The starting design is a nanobody modelled against a mostly helical face of a bacterial HPt domain-containing protein. Every structure and binding outcome here is a computational prediction, and none comes from an assay.

Target: MTETILNQSMIKDIQDVMGDEAIEVISELIHSFLRDAPKQIVKMKDGVVENDREVVLLAAHTLKGSSANIGAEFLSSTSFELEMTAESDDIPLILSKINNIENAFNTTKAELQRVASNF

Starting binder: QVQLVESGGGLVQAGGSLRLSCAASGISLSRYSVAWYRQDPGKQRALVARIFNFGFIIYDDSVKGRFTISRDNAKNTVHLQMNSLKPEDTAVYYCNARDGGTGREYWGQGTQVTVSS

Predicted complex (target, then binder):
Amino acid sequence: MTETILNQSMIKDIQDVMGDEAIEVISELIHSFLRDAPKQIVKMKDGVVENDREVVLLAAHTLKGSSANIGAEFLSSTSFELEMTAESDDIPLILSKINNIENAFNTTKAELQRVASNF
Amino acid sequence: QVQLVESGGGLVQAGGSLRLSCAASGISLSRYSVAWYRQDPGKQRALVARIFNFGFIIYDDSVKGRFTISRDNAKNTVHLQMNSLKPEDTAVYYCNARDGGTGREYWGQGTQVTVSS
Repeated sequence: MTETILNQSMIKDIQDVMGDEAIEVISELIHSFLRDAPKQIVKMKDGVVENDREVVLLAAHTLKGSSANIGAEFLSSTSFELEMTAESDDIPLILSKINNIENAFNTTKAELQRVASNF
Repeated sequence: QVQLVESGGGLVQAGGSLRLSCAASGISLSRYSVAWYRQDPGKQRALVARIFNFGFIIYDDSVKGRFTISRDNAKNTVHLQMNSLKPEDTAVYYCNARDGGTGREYWGQGTQVTVSS
């Protein structure tokens, strides 16, 4: 594994710039990401159920970008793996990659919650 | 080649409005957080607003309620709607895209905003 679960450079930059206000801003940032990311995973699963590979591809693309924005490198990389092949993989392989994304999200969520609780 | 191109700057009377645009090529803004910075003569660049792909937005206190940042990932663009402009808003405005994971940044060339009293 070459990607970190959470690169905290963005969070550290917010801490450095915002001083006393950083805690509230970082908590809101984390909450916003944790609200959005599960919606993309649901879209991936629904896309498989509906036999709509474009929906799977778009949801993977979106989660890749959102993860990169917050520094979740492992989740972003895992999402990219599905994005690359959503239209060509057979369904069992697509489901396996969605499971990998879900596991990566749960690990990322735990790390983000740990960061938020250390305020 | 990565390129960010700002547009929409110009001269405007105090109380007026401008809409800045930042168009990206060579990168997909969906991966990046995107910001507007300003640079006053003789000073370092300062954050004006930043938008994340999942909808979270940061504004500098001096522009809250007057400026609105928005993103259109399909068009690979970001906008800054600048209302109720003041002479103090006069600056060069730069578009910035930052990779949250690596910290890599790209900058545009800047667009001048001048607010006359």

Numbering runs sequentially along each chain, without an antibody scheme. The binder's CDR2 loop lays F52, F54, F56 and I58 across a patch that includes target M10, V25, L29 and F33. In CDR3, R98 forms a salt bridge with target D13, while G100 and G101 hydrogen-bond to the backbone of target A68. Each mutant is made from and compared with the reference, the best design so far.

## N53D

N53 in CDR2 grazes target T62, G65, S66 and N69. True or false: N53D weakens predicted binding.

Result: True, and no reliable pose emerges. Aspartate is similar in size, so the likely cost is placing a charge among uncharged neighbours.

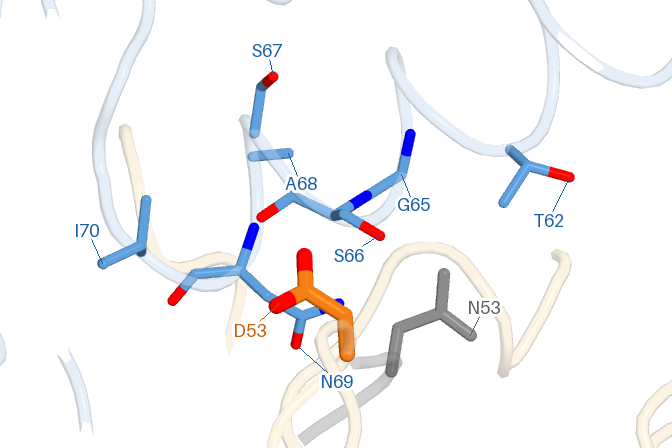
N53D overlaid on the reference pose near target T62, G65, S66 and N69, with the old side chain gray, the new one orange and target residues blue. Throughout, dashed lines are the polar contacts of just the one model drawn; a bond that most other predictions lack is treated as absent in the text.

## Y32A

Y32 in CDR1 only brushes target N69. What does Y32A do to predicted affinity?

Result: It leaves it about the same, and the reference stays. A32 makes no lasting contact, and the pose shifts so that binder S33, R50 and F52 engage target D13. The ring seems dispensable, or these contacts compensate.

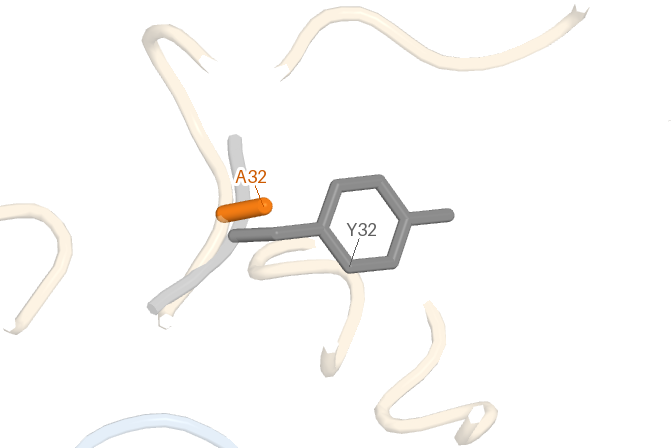
Y32A, with the old binder overlaid on the new pose and no target residue near enough to draw.

## F56W

F56 in CDR2 rests against target V25, E28, L29 and S32. With F56W, is predicted binding increased, decreased or unchanged?

Result: Decreased, with the binder's placement uncertain. Tryptophan remains aromatic but may be too broad for this helical surface.

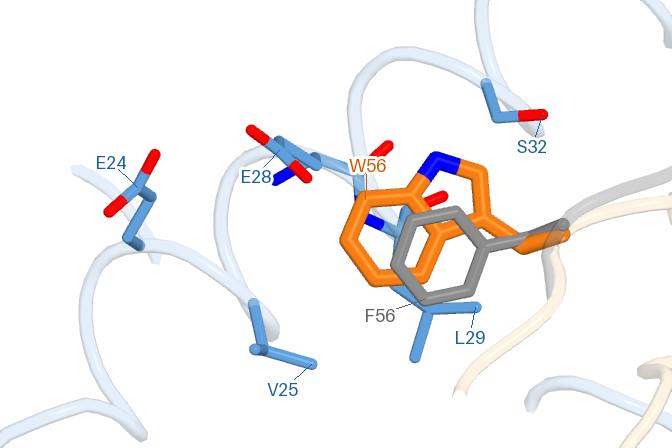
F56W on the reference pose, beside target V25, E28, L29 and S32.

## Y32M

Y32M puts a flexible chain where the binder's tyrosine skims target N69. Is it modelled as affinity-enhancing, affinity-reducing or neutral?

Result: Affinity-reducing, without a dependable pose. Since alanine is tolerated, losing the ring is an insufficient explanation, and the contacts offer no other.

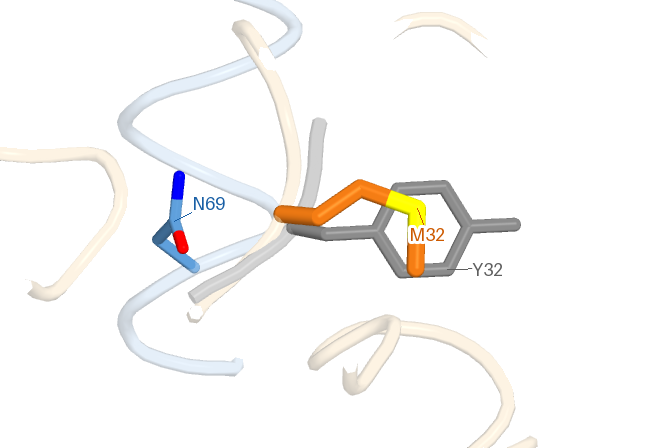
Y32M on the reference pose, beside target N69.

## G103L

G103 in CDR3 makes only glancing contact with target S9. Does G103L help or harm predicted binding?

Result: It harms it, leaving the pose unresolved. Leucine may crowd the interface edge or disfavor a bend that glycine allows.

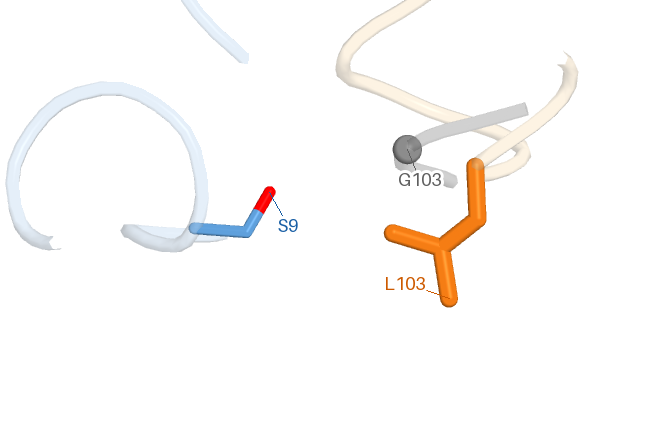
G103L on the reference pose, beside target S9.

## S33T

S33 in CDR1 makes a backbone hydrogen bond to target N69. True or false: S33T weakens predicted binding.

Result: False, predicted binding strengthens, and this mutant becomes the reference. T33 nestles against target M10 and N69, so its extra methyl group probably fills a small gap. Binder N53 also gains a backbone hydrogen bond to target N69, and binder I58 reaches target I14.

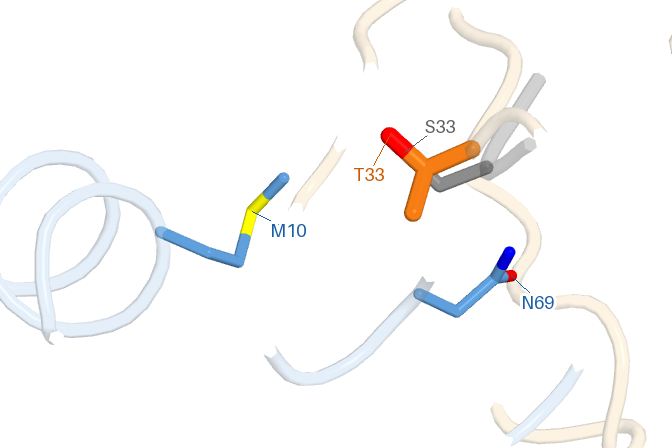
S33T beside target M10 and N69.

## R98F

Binder R98 now hydrogen-bonds to target S9, lies against M10 and D13, and forms a salt bridge with D13. What does R98F do to predicted affinity?

Result: It reduces it sharply, and no trustworthy pose remains. A neutral ring cannot pair with aspartate, which likely explains much of the loss.

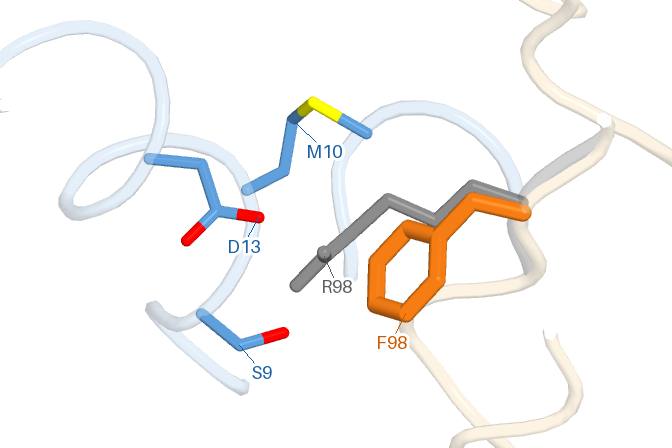
R98F on the reference pose, beside target S9, M10 and D13.

## F56K

F56K puts a positive charge where the binder's ring covers target V25, E28, L29 and S32. Is predicted binding increased, decreased or unchanged?

Result: Greatly decreased, with no settled pose. Any attraction to target E28 apparently cannot replace the ring's hydrophobic contact with V25 and L29.

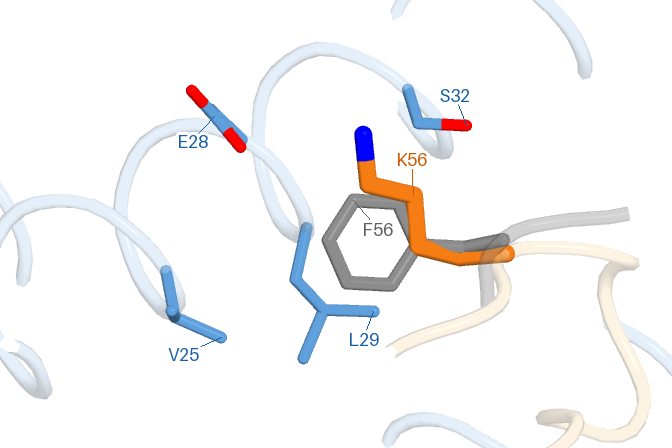
F56K on the reference pose, beside target V25, E28, L29 and S32.

## F56S

F56S offers the same target patch a small polar side chain. Is it modelled as affinity-enhancing, affinity-reducing or neutral?

Result: Strongly affinity-reducing, and the binder cannot be placed reliably. Together, the three substitutions suggest that this site needs both phenylalanine's size and its hydrophobicity.

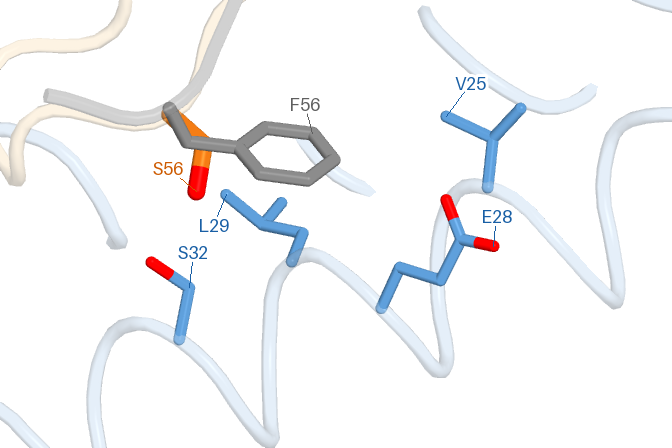
F56S on the reference pose, beside target V25, E28, L29 and S32.

## G100P

G100 in CDR3 hydrogen-bonds to target A68, backbone to backbone. Does G100P help or harm predicted binding?

Result: It harms it severely, and the pose becomes uncertain. Proline lacks an amide hydrogen and restricts the backbone, either of which could disrupt this pairing.

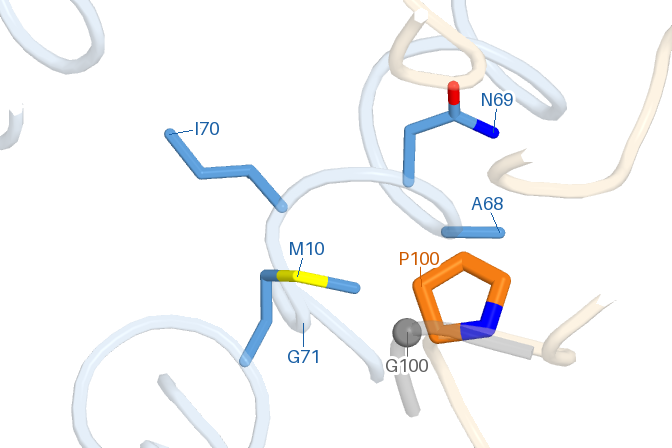
G100P on the reference pose, near target M10, A68, N69 and G71.

## N53R

Binder N53 now sits against target G65 and N69, with a hydrogen bond to S66 and a backbone hydrogen bond to N69. True or false: N53R weakens predicted binding.

Result: True, by a wide margin, and no convincing pose appears. Arginine is probably too long for such a close approach to the helix.

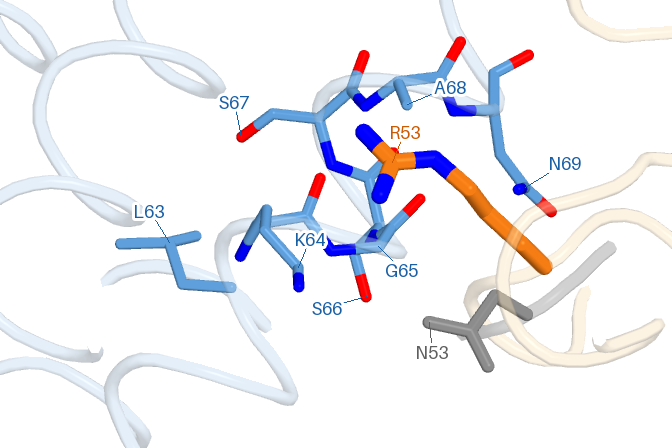
N53R on the reference pose, along target residues L63 to N69.

## N53S

N53S shortens the binder side chain that meets target G65, S66 and N69. What does it do to predicted affinity?

Result: It reduces it. S53 hydrogen-bonds to target N69 but loses the packing and the S66 bond. Binder R31 also loses contact with target A68 and lies near the like-charged target K64. Asparagine seems to have the reach this site needs without adding charge.

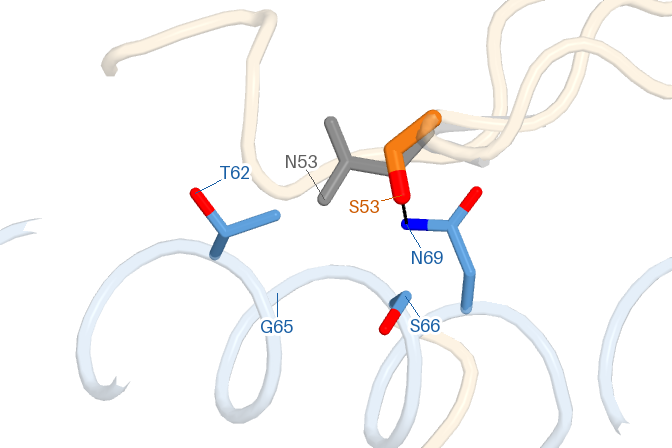
N53S beside target T62, G65, S66 and N69.

## F54M

F54 in CDR2 is surrounded by target L29, S32, F33, D36, S66 and N69. With F54M, is predicted binding increased, decreased or unchanged?

Result: Greatly decreased, with no reliable placement. Methionine is hydrophobic too, but a flexible chain probably fills this space less well than a flat ring.

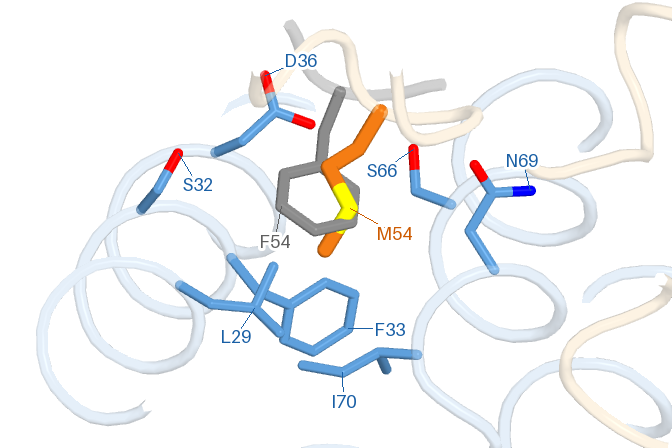
F54M on the reference pose, among target L29, S32, F33, D36, S66 and N69.

## G101A

The backbone of binder G101 hydrogen-bonds to target N7 and A68. Is G101A modelled as affinity-enhancing, affinity-reducing or neutral?

Result: Affinity-enhancing, so the mutation joins S33T in the reference. A101 keeps both bonds and now touches target G71 and E73. Its methyl group likely adds packing without disturbing the backbone.

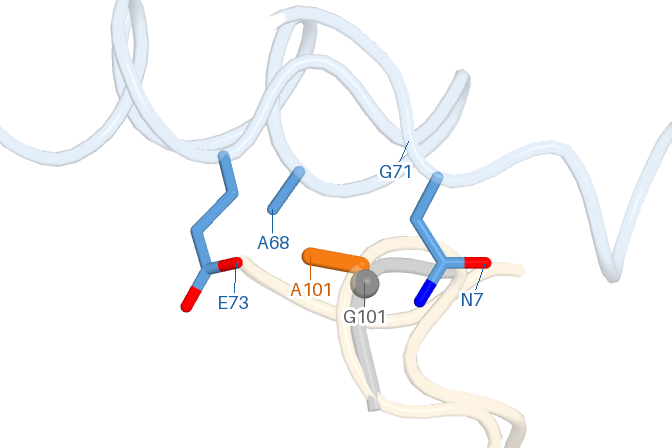
G101A beside target N7, A68, G71 and E73.

## R98K

Binder R98 lies against target M10 and D13, forming a salt bridge with the latter. Does R98K help or harm predicted binding?

Result: It helps, and the reference takes up the mutation. K98 keeps those interactions and adds packing against target S9, while binder R50 reaches target M10. Lysine may deliver the same charge with a better fit.

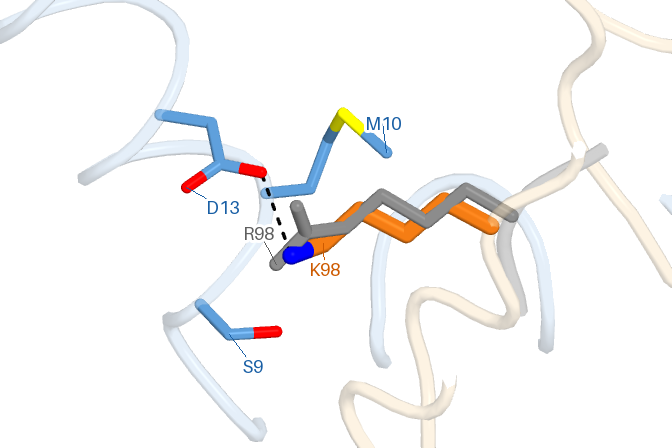
R98K beside target S9, M10 and D13.

## F52W

F52 in CDR2 presses against target M10, L29 and N69. True or false: F52W weakens predicted binding.

Result: True, and greatly. Yet W52 keeps those neighbours, reaches target I14 and hydrogen-bonds to the backbone of target N69, while binder F54 gains target I70. The contacts do not explain the loss, though the larger ring might strain the fit.

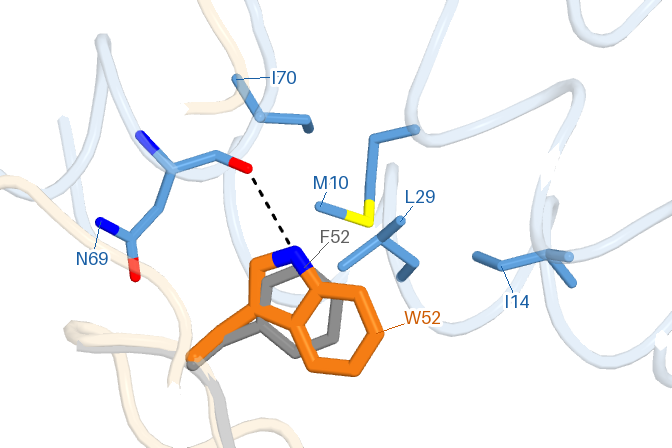
F52W among target M10, I14, L29, N69 and I70.

## I58F

I58 in CDR2 meets target I14, M18 and V25. What does I58F do to predicted affinity?

Result: It reduces it steeply, leaving no clear pose. This patch is hydrophobic, but it probably lacks room for a rigid ring.

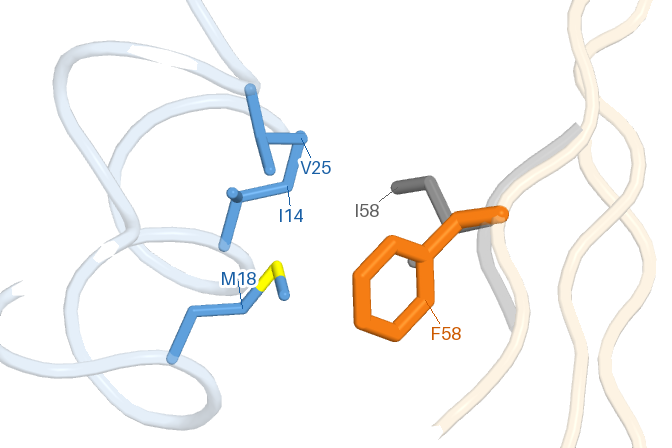
I58F on the reference pose, beside target I14, M18 and V25.

## The final design

The best design carries S33T, R98K and G101A. It is predicted to bind far better than the start, with a confidently modelled interface.

Final binder: QVQLVESGGGLVQAGGSLRLSCAASGISLSRYTVAWYRQDPGKQRALVARIFNFGFIIYDDSVKGRFTISRDNAKNTVHLQMNSLKPEDTAVYYCNAKDGATGREYWGQGTQVTVSS

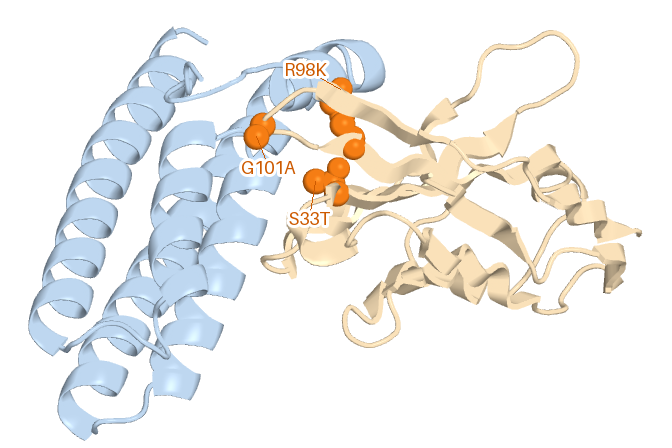
The final complex, with the target pale blue, the binder pale orange and the mutated side chains as orange spheres.

## What this target wants

The predictions favor a closely fitted hydrophobic core in the binder's CDR2: phenylalanines at 52, 54 and 56 around target L29, and isoleucine at 58 against target I14, M18 and V25. Beside them, binder position 53 prefers neutral asparagine, facing target S66 and N69.

Around that core, they favor small adjustments: threonine at 33 against target M10 and N69, and a positive charge at 98, preferably lysine, opposite target D13. Glycine at 100 and alanine at 101 preserve backbone pairing with target A68, with alanine adding packing.

The predictions argue against enlarging binder residues 52, 56 or 58, removing the rings at 54 or 56, charging or shortening 53, and putting a neutral ring at 98. They also disfavor methionine at 32, proline at 100 and leucine at 103. Added contacts appear to help when the existing fit and charge pairing survive.